# Tuning a minibinder against a fungal dehydrogenase

The target was a putative short-chain dehydrogenase/reductase from Rhizoctonia solani AG-3, possibly a single domain of the protein. Its binding site comprised an exposed β-strand and the helices and loops around it.

Target sequence: MSVSYAITGANRGIVLRHEKFEFVNQLSANPNNIIFAFARNPGAATRLHDLRTQRKNIHIVKLDIRYLQELADAVKYVGSVTGDKLDWLINNAGYIEPSRFFVSPAEYPIEYLAKDMEITFETNVIGVSQTINCFLPLLRAGNHKRVICLSSGLGDEEFTKMCGFAPHTPYSISKYALNLAVLKYALALKEEGFIFLAISPGVVNTFEGPQRT

Starting 93-residue minibinder: DDDDANYYEIVVYFGSDGNSARAVVRNGSKVVLTAWAERFRDDDKRYARIRIYDGDDVVEDVILELDDNQPYDFHLLIILLALTVLELIEYLR

This is the structural model for those sequences.
């Protein structure tokens, strides 16, 4: 039985954009999977297009999750391919302001602070929330009801205290808010068989040793 | 806790050497799985190993060959970890 995956942010949006290709690469290796790779600029997604020449189970679709019309079009397209079903939604799209990512909040240029916070929140919280709601009818009709949201350890309060690191404030706040949003979706959909997973990659930490057995 | 029954978090910690990661899978305040991942080379090929633990028991141990054209990439480890863990969470339900 085929399993369908919708993956947002299949190209640029985070500094290490090559990782987004790898979601599609790993999942599409099974020909029974159907992969919808959403990208803000699909014409620039040359690695995805090269992969699609080899694998017929990949659909590359334009989507900027900030825009409800593009979400509606994406949902309609997925439904036309799958018969109005979706099994997995992977919310990988995200925004980091690259110019001021390392600026301390106390040193933040005032003329950029509000806008940087607004733009970051618009993708990381509003856009992800809109994506979940727009795809929800398809997910309800699907067989798996699995939603993954890429968050960050920078949005975790305990890690922030432990690391003592103040930069990344617009991003960190947006990911903190995202974590709460995902929990609220999980609670709201608990009785429908949904599972939500928040993944918080990538803070530096201390290991006891170089290897664990 | 019933409130957290369908909500899971994976928190990933990267080693300072850039070649290892550890993960904790939580359901509310409860740790339900831990994982260890590392990258290594053998015969000029690059590999990732992911081990997943239920307490002290290894419940998954996989080795994956990495694409030679990929740069160093923590997100690959995270993706593989997330997919592996979600399969095990579904099994444990």
């Amino acid at each position: 039985m085929s399993v369908s995956y919708a993956i947002t942010g299949a190209n640029r949006g985070i500094v290490l954009r090559h990782e987004k290709f790898e979601f599609v690469n790993q999942l599409s290796a099974n020909p029974n999977n159907i992969i919808f790779a959403f990208a803000r600029n699909p014409g620039a997604a040359t690695r995805l297009h090269d992969l699609r020449t080899q694998r017929k189970n990949i659909h590359i679709v334009k989507l900027d999750i900030r825009y409800l019309q593009e979400l509606a079009d994406a949902v309609k397209y997925v439904g036309s391919v799958t018969g109005d079903k979706l099994d997995w939604l992977i919310n990988n799209a995200g925004y980091i302001e690259p110019s001021r990512f390392f600026v301390s909040p106390a040193e933040y240029p005032i003329e950029y602070l509000a806008k940087d916070m607004e733009i970051t929140f618009e993708t990381n919280v509003i856009g992800v929330s809109q994506t979940i709601n727009c795809f929800l009818p398809l997910l309800r009709a699907g067989n798996h009801k699995r939603v993954i949201c890429l968050s960050s350890g920078l949005g975790d309060e305990e890690f922030t205290k432990m690391c003592g690191f103040a930069p990344h404030t617009p991003y960190s706040i947006s990911k903190y808010a995202l974590n709460l949003a995902v929990l609220k979706y999980a609670l709201a959909l608990k009785e429908e068989g949904f599972i939500f997973l928040a993944i918080s990659p990538g803070v530096v930490n201390t290991f006891e040793g170089p290897q664990r057995t | 806790d019933d409130d957290d029954a369908n909500y899971y978090e994976i928190v990933v910690y990267f080693g300072s050497d850039g070649n290892s990661a550890r993960a904790v899978v939580r359901n509310g305040s409860k740790v339900v799985l831990t994982a260890w991942a590392e990258r290594f080379r053998d015969d000029d090929k690059r590999y990732a190993r992911i081990r997943i633990y239920d307490g002290d028991d290894v419940v998954e141990d996989v080795i994956l060959e990495l694409d030679d054209n990929q740069p160093y990439d923590f997100h690959l480890l995270i993706i593989l970890l997330a997919l592996t863990v979600l399969e095990l969470i579904e099994y444990l339900r």

In the starting model, the binder's first strand paired with the target backbone from Phe196 to Ser200, while its helix lay against target Phe23, Leu27 and Trp88. All structures and binding effects described here were computed, not measured.

Each mutant was made from the best design so far, called the template, and compared with it. Residues belong to the binder unless identified as the target's.

## 1. p.Asp2Pro/p.Trp36Leu/p.Leu80Asn/p.Arg93Asn

Asp2's backbone hydrogen-bonded to target Lys190, Trp36 had no stable target contact, and Leu80 grazed target Gln26. Arg93 rested on target Ile195, near the positive charge of target Arg146.

The mutant's predicted affinity seemed about the same as the template's, and it was set aside. Asn80 hydrogen-bonded to target Gln26 while positions 2 and 93 lost their contacts, so gains and losses may have cancelled.

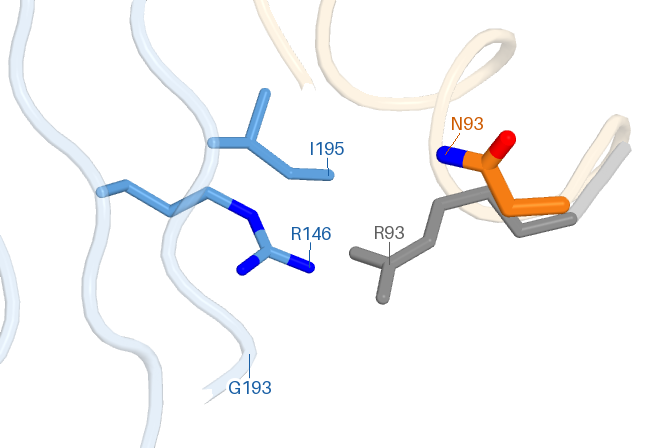
The p.Arg93Asn site, with the old side chain gray, the new one orange, and target Arg146, Gly193 and Ile195 blue. Throughout, dashed lines are the polar contacts of just the one model drawn; some don't hold up in repeat predictions, and the text doesn't count them.

## 2. p.Tyr8Phe/p.Leu86Lys

Tyr8, in the pairing strand, touched target Ile195. Leu86, in the helix, nestled among target Trp88, Ile148 and Leu197.

The pair was predicted to reduce affinity relative to the template. Phe8 kept the pairing and added target Leu197, but Lys86 lost leucine's partners and the binder shifted. A charge facing that hydrophobic patch was the likelier cause, although neither substitution was tested alone.

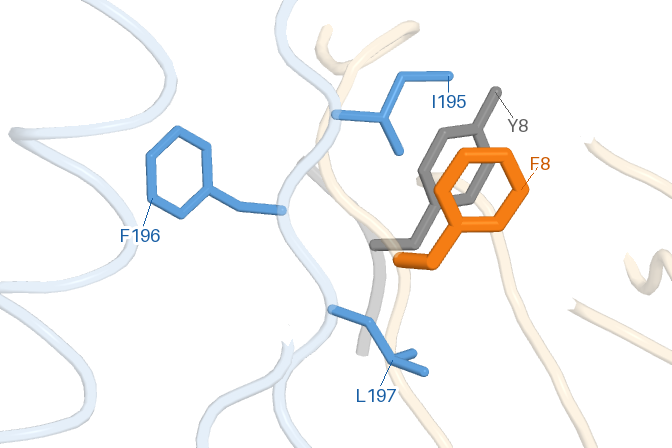
The p.Tyr8Phe site beside target Ile195, Phe196 and Leu197.

## 3. p.Arg93Lys

This substitution kept a positive charge at the last residue, where arginine lay by target Ile195 and Arg146.

Modelling suggested a binder about as potent as the template, which stayed. Lys93 only brushed target Ile195, implying that this contact contributed little.

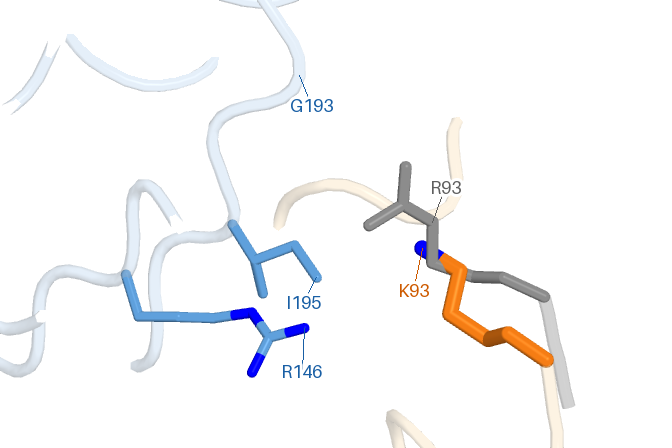
The p.Arg93Lys site with target Arg146, Gly193 and Ile195.

## 4. p.Tyr13Phe/p.Arg93Met

Tyr13, in the first strand, leaned on target Phe159, and Arg93 on target Ile195.

For this mutant, computed affinity held steady, leaving the template unchanged. Phe13 also reached target Met162, and Met93 kept arginine's packing without its charge. Neither the hydroxyl nor the repulsion from target Arg146 appeared decisive.

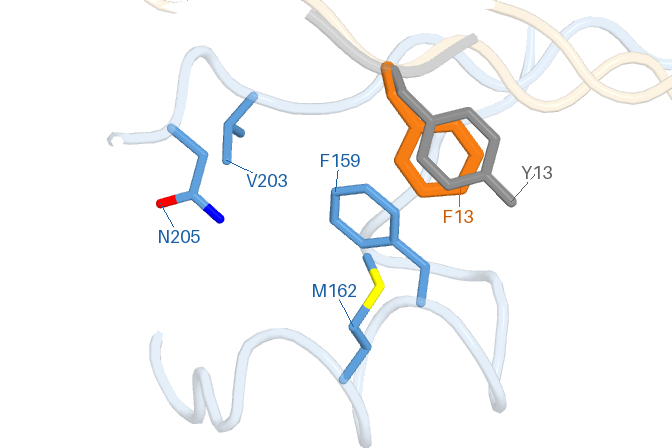
The p.Tyr13Phe site with target Phe159, Met162, Val203 and Asn205.

## 5. p.Arg22Met/p.Ala82Trp

Arg22, in the second strand, had no lasting target contact. Ala82, in the helix, lightly touched target Leu197 and Ile199.

Predicted affinity appeared lower than the template's, and the binder could not be placed reliably. Tryptophan may have been too bulky to fit beneath the helix, though losing Arg22 could also have mattered.

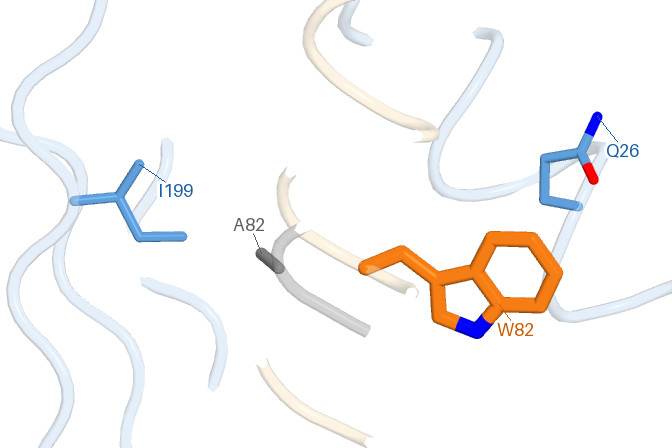
The p.Ala82Trp substitution overlaid on the template's pose, near target Gln26 and Ile199.

## 6. p.Tyr7Phe/p.Ile78Thr

Tyr7, in the first strand, lay against target Val182, Leu183, Ala186 and Ala198. Ile78, in the helix, met target Pro201.

These substitutions were predicted to preserve affinity and were not kept. Both new residues retained those partners, and Phe7 added target Phe196, while Asn6 lost some contacts. The conserved packing probably explained the tolerance.

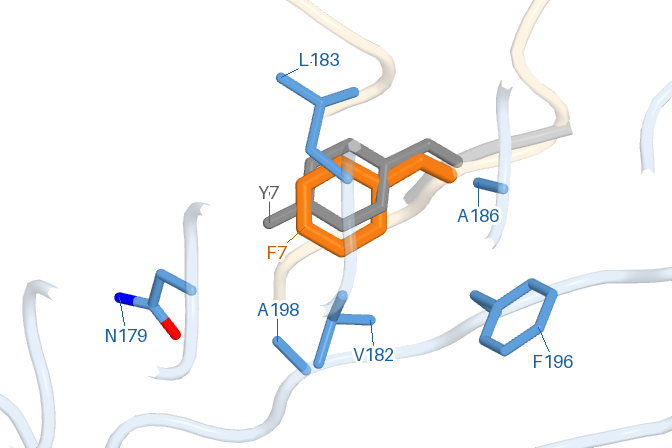
The p.Tyr7Phe site among target Val182, Leu183, Ala186, Phe196 and Ala198.

## 7. p.Asn6Asp/p.Tyr7Arg/p.Ser16Asn/p.Glu90Arg

Asn6 hydrogen-bonded to the backbone of target Ala186 and Phe194, beside Tyr7's hydrophobic contacts. Ser16 skimmed target Asn205, and Glu90 formed a salt bridge with target Arg146.

The calculations suggested a less potent binder than the template, with no dependable binding geometry. Aspartate cannot donate hydrogen bonds as asparagine does, Arg7 would bring charge to a nonpolar surface, and Arg90 might repel target Arg146. Any of these could have contributed.

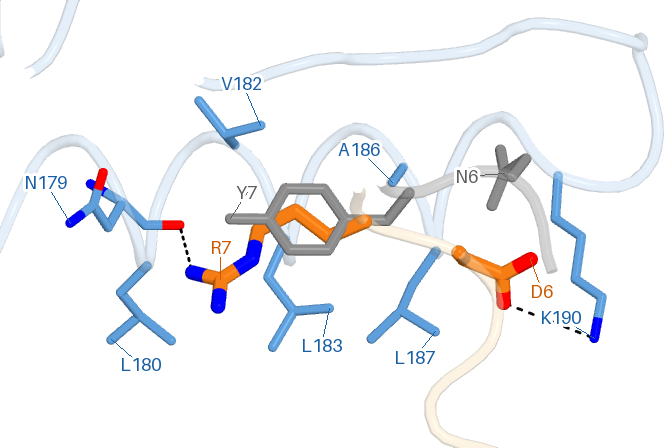
The p.Asn6Asp/p.Tyr7Arg sites with target Val182, Leu183, Ala186 and Lys190.

## 8. p.Phe14Asp/p.Arg51Gln

Phe14, ending the first strand, covered target Pro201 and Gly202. Arg51, in the fourth strand, made no persistent target contact.

Predicted affinity declined sharply against the template, and no reliable complex emerged. Exchanging an aromatic ring for a carboxylate plausibly cost packing and forced a charge out of water, although that substitution was not isolated.

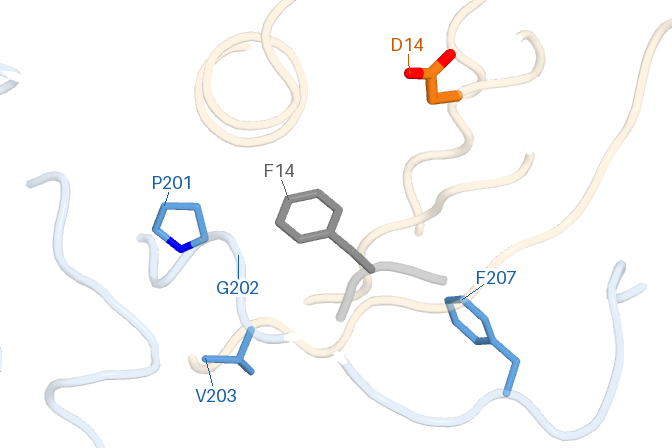
The p.Phe14Asp substitution overlaid on the template's pose, with target Pro201, Gly202, Val203 and Phe207.

## 9. p.Ile79Phe

Ile79, in the helix, contacted target Glu22 and Phe23.

The mutant's modelled affinity seemingly matched the template's, so it was not adopted. Phe79 touched target Phe23, Gln26 and Leu27, apparently exchanging partners without net benefit.

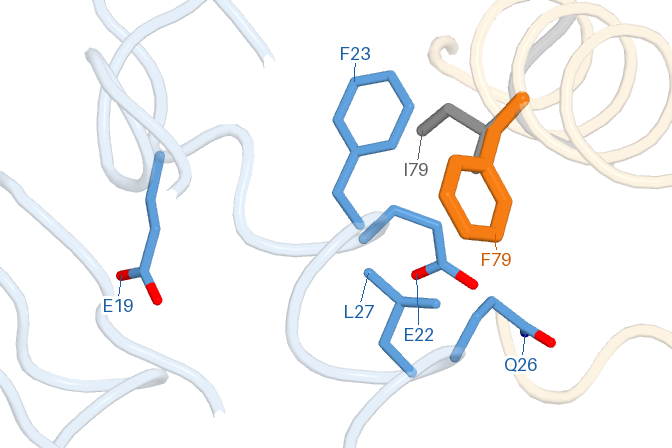
The p.Ile79Phe site with target Glu22, Phe23, Gln26 and Leu27.

## 10. p.Tyr13Met/p.Ser16Asp

Tyr13 rested against target Phe159, and Ser16, in the following loop, just reached target Asn205.

The pair was predicted to maintain affinity, and the template remained. Met13 had no stable target partner, Asp16 stayed peripheral, and Gln70 gained a hydrogen bond to target Glu22. The ring at position 13 therefore seemed dispensable.

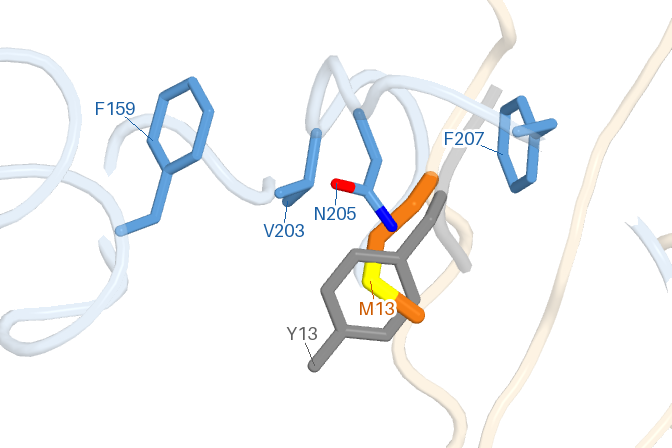
The p.Tyr13Met site with target Phe159, Val203, Asn205 and Phe207.

## 11. p.Asp73Asn

Asp73 sat in the loop before the helix, without a consistent target contact.

The mutant was expected to bind about as potently as the template and was not retained. Asn73 likewise found no partner, which probably explained the indifference, although Leu76 lost contact with target Glu22.

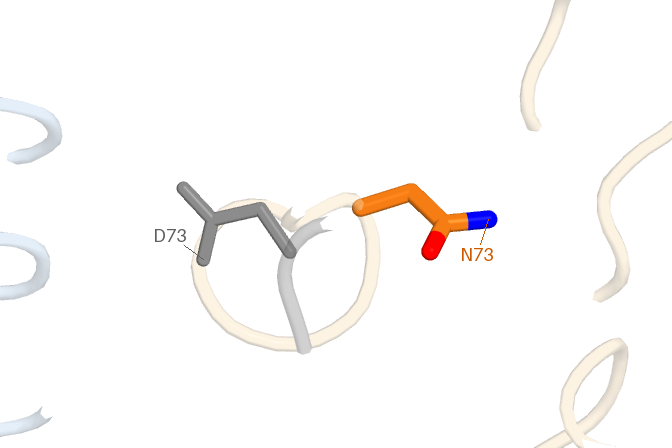
The p.Asp73Asn site, with the old binder overlaid on the new pose and no target residue close enough to draw.

## 12. p.Leu86Met

Leu86 occupied the patch formed by target Trp88, Ile148 and Leu197.

Computed affinity improved, and this mutant became the template. Met86 kept all three partners and added target Arg146 and Ile195. Its longer, flexible, uncharged side chain probably fitted the patch more fully. Elsewhere, Tyr7 gained a hydrogen bond to the backbone of target Asn179, while Asn6 lost some contacts.

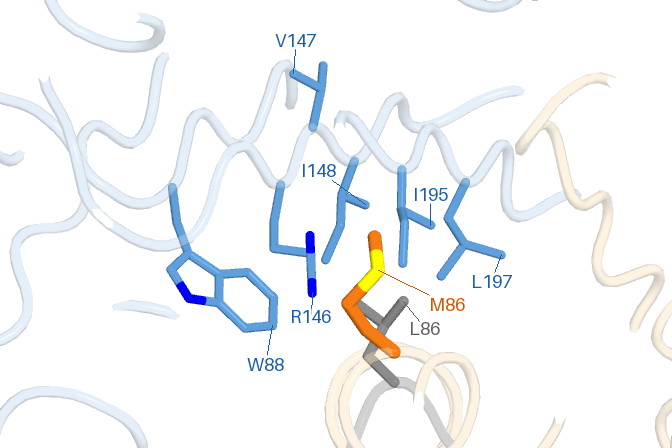
The p.Leu86Met site among target Trp88, Arg146, Ile148, Ile195 and Leu197.

## 13. p.Ala5Thr/p.Ile79Val

In the new template, Ala5 in the N-terminal loop touched target Leu187, and Ile79 met target Glu19, Glu22 and Phe23.

Predicted affinity appeared higher than the template's, and both substitutions were carried forward. Val79 contacted target Glu22, Phe23 and Gln26. Thr5 only grazed target Lys190, but Asp4 and Asn6 gained hydrogen bonds to target Lys190 and Ala186, respectively. Better seating of this loop may have helped, though neither substitution could be credited alone.

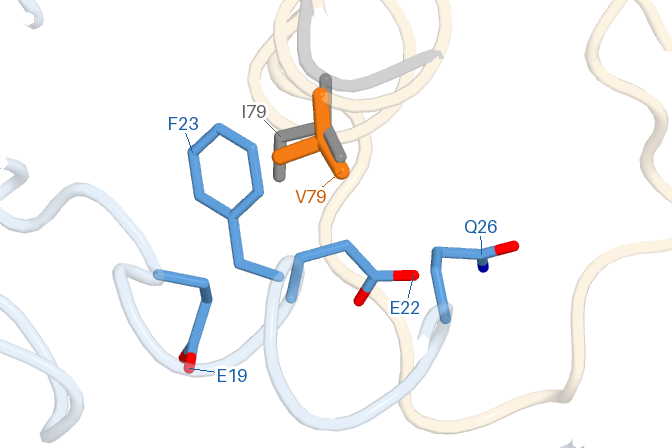
The p.Ile79Val site with target Glu19, Glu22, Phe23 and Gln26.

## 14. p.Gly15Ser/p.Gly18Ser/p.Leu80Asn/p.Glu90Ala

In the loop after the first strand, Gly15 brushed target Asn205 and Phe207, while Gly18 had no regular partner. In the helix, Leu80 touched target Gln26 and Glu90 paired with target Arg146.

The combination was predicted to enhance affinity and became the template. Ser18 and the backbone of Ser15 hydrogen-bonded to target Asn205, and Ser15 lay against target Phe207. Asn80 and Ala90 made only glancing contacts, and Phe14 left target Pro201 and Gly202. The serines may have steadied the loop enough to outweigh the lost salt bridge, but they were not tested separately.

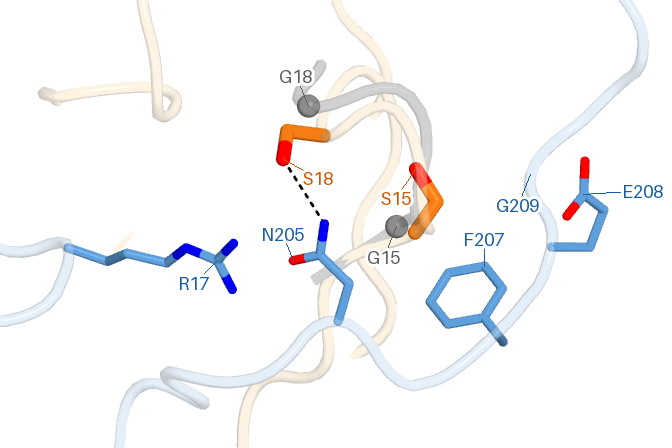
The p.Gly15Ser/p.Gly18Ser sites near target Arg17, Asn205 and Phe207.

## 15. p.Ile10Val/p.Ser20Ile/p.Glu38Val/p.Leu83Asn

Ile10, in the pairing strand, contacted target Leu197 and Ile199, and Leu83, in the helix, met target Phe23, Leu27 and Trp88. Ser20 skimmed target Phe207 and Pro210, while Glu38 had no stable target partner.

Modelled affinity fell far below the template's, with no trustworthy placement of the binder. A polar asparagine in Leu83's hydrophobic seat was a plausible cause, though the other substitutions could have contributed.

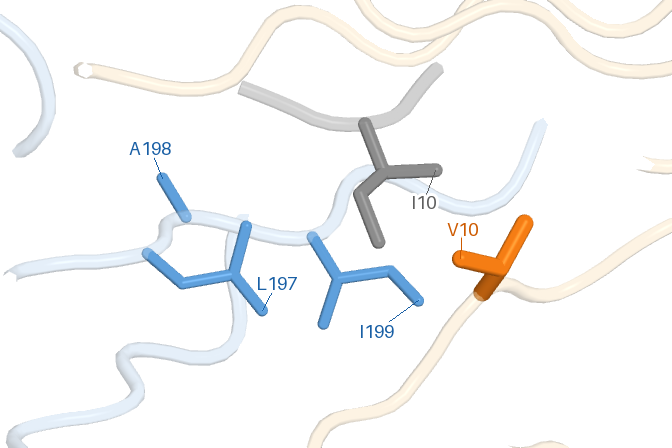
The p.Ile10Val substitution overlaid on the template's pose, beside target Leu197, Ala198 and Ile199.

## 16. p.Tyr7Phe

Tyr7 now hydrogen-bonded to the backbone of target Asn179 and touched target Val182, Leu183 and Ala198.

Predicted affinity seemed essentially unchanged, so the template stood. Phe7 lost the hydrogen bond but kept the packing and added target Phe196, suggesting that the ring mattered more than its hydroxyl.

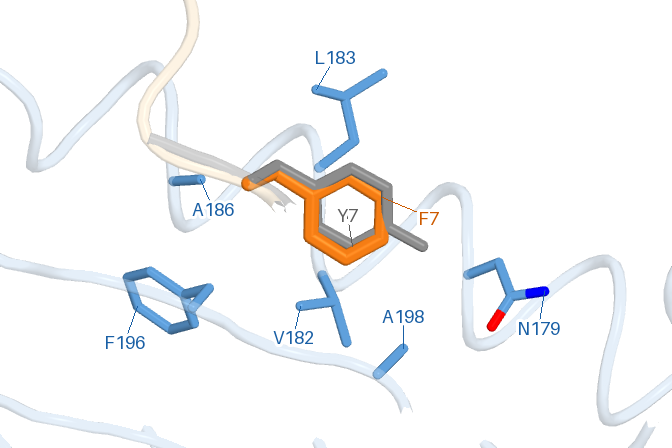
The p.Tyr7Phe site with target Asn179, Val182, Leu183, Phe196 and Ala198.

## The final design

Mutant 14 was the best overall, with predicted binding far better than the starting design's. It carried p.Ala5Thr/p.Gly15Ser/p.Gly18Ser/p.Ile79Val/p.Leu80Asn/p.Leu86Met/p.Glu90Ala.

Final sequence: DDDDTNYYEIVVYFSSDSNSARAVVRNGSKVVLTAWAERFRDDDKRYARIRIYDGDDVVEDVILELDDNQPYDFHLLIVNLALTVMELIAYLR

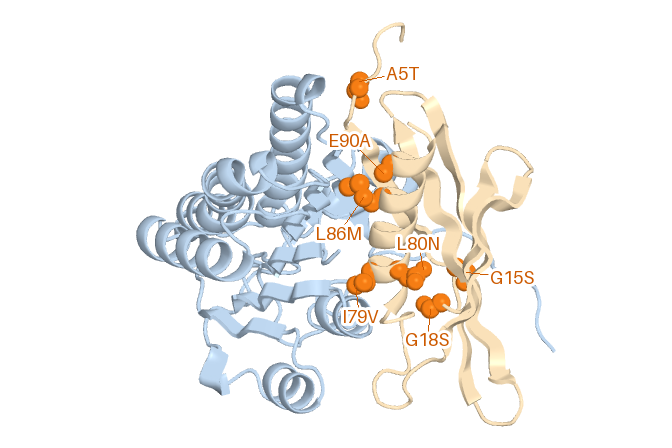
The final complex, with the target pale blue, the binder pale orange, and side chains that differ from the start as orange spheres.

## What this target wants from a binder

The predictions favored backbone pairing between binder residues 6 to 12 and target Phe196 to Gly202. Supporting it were a hydrogen-bond donor at position 6, an aromatic ring at 7, and hydrophobic side chains at 10 and 14. Serines at 15 and 18 extended the best design's interface to target Asn205 and Phe207.

Along the helix, the models preferred nonpolar residues facing target Phe23, Trp88 and Leu197: valine at 79, where larger residues also fitted, a small alanine at 82, and leucine at 83. Methionine at 86 was the only improvement traced to a single substitution. Positions 13, 73 and 93 tolerated the changes tried, and the salt bridge at 90 was expendable.

The predictions argued against charges at 7, 14 and 86, bulk at 82, and polarity at 83, although each of these warnings came from a mutant with more than one substitution.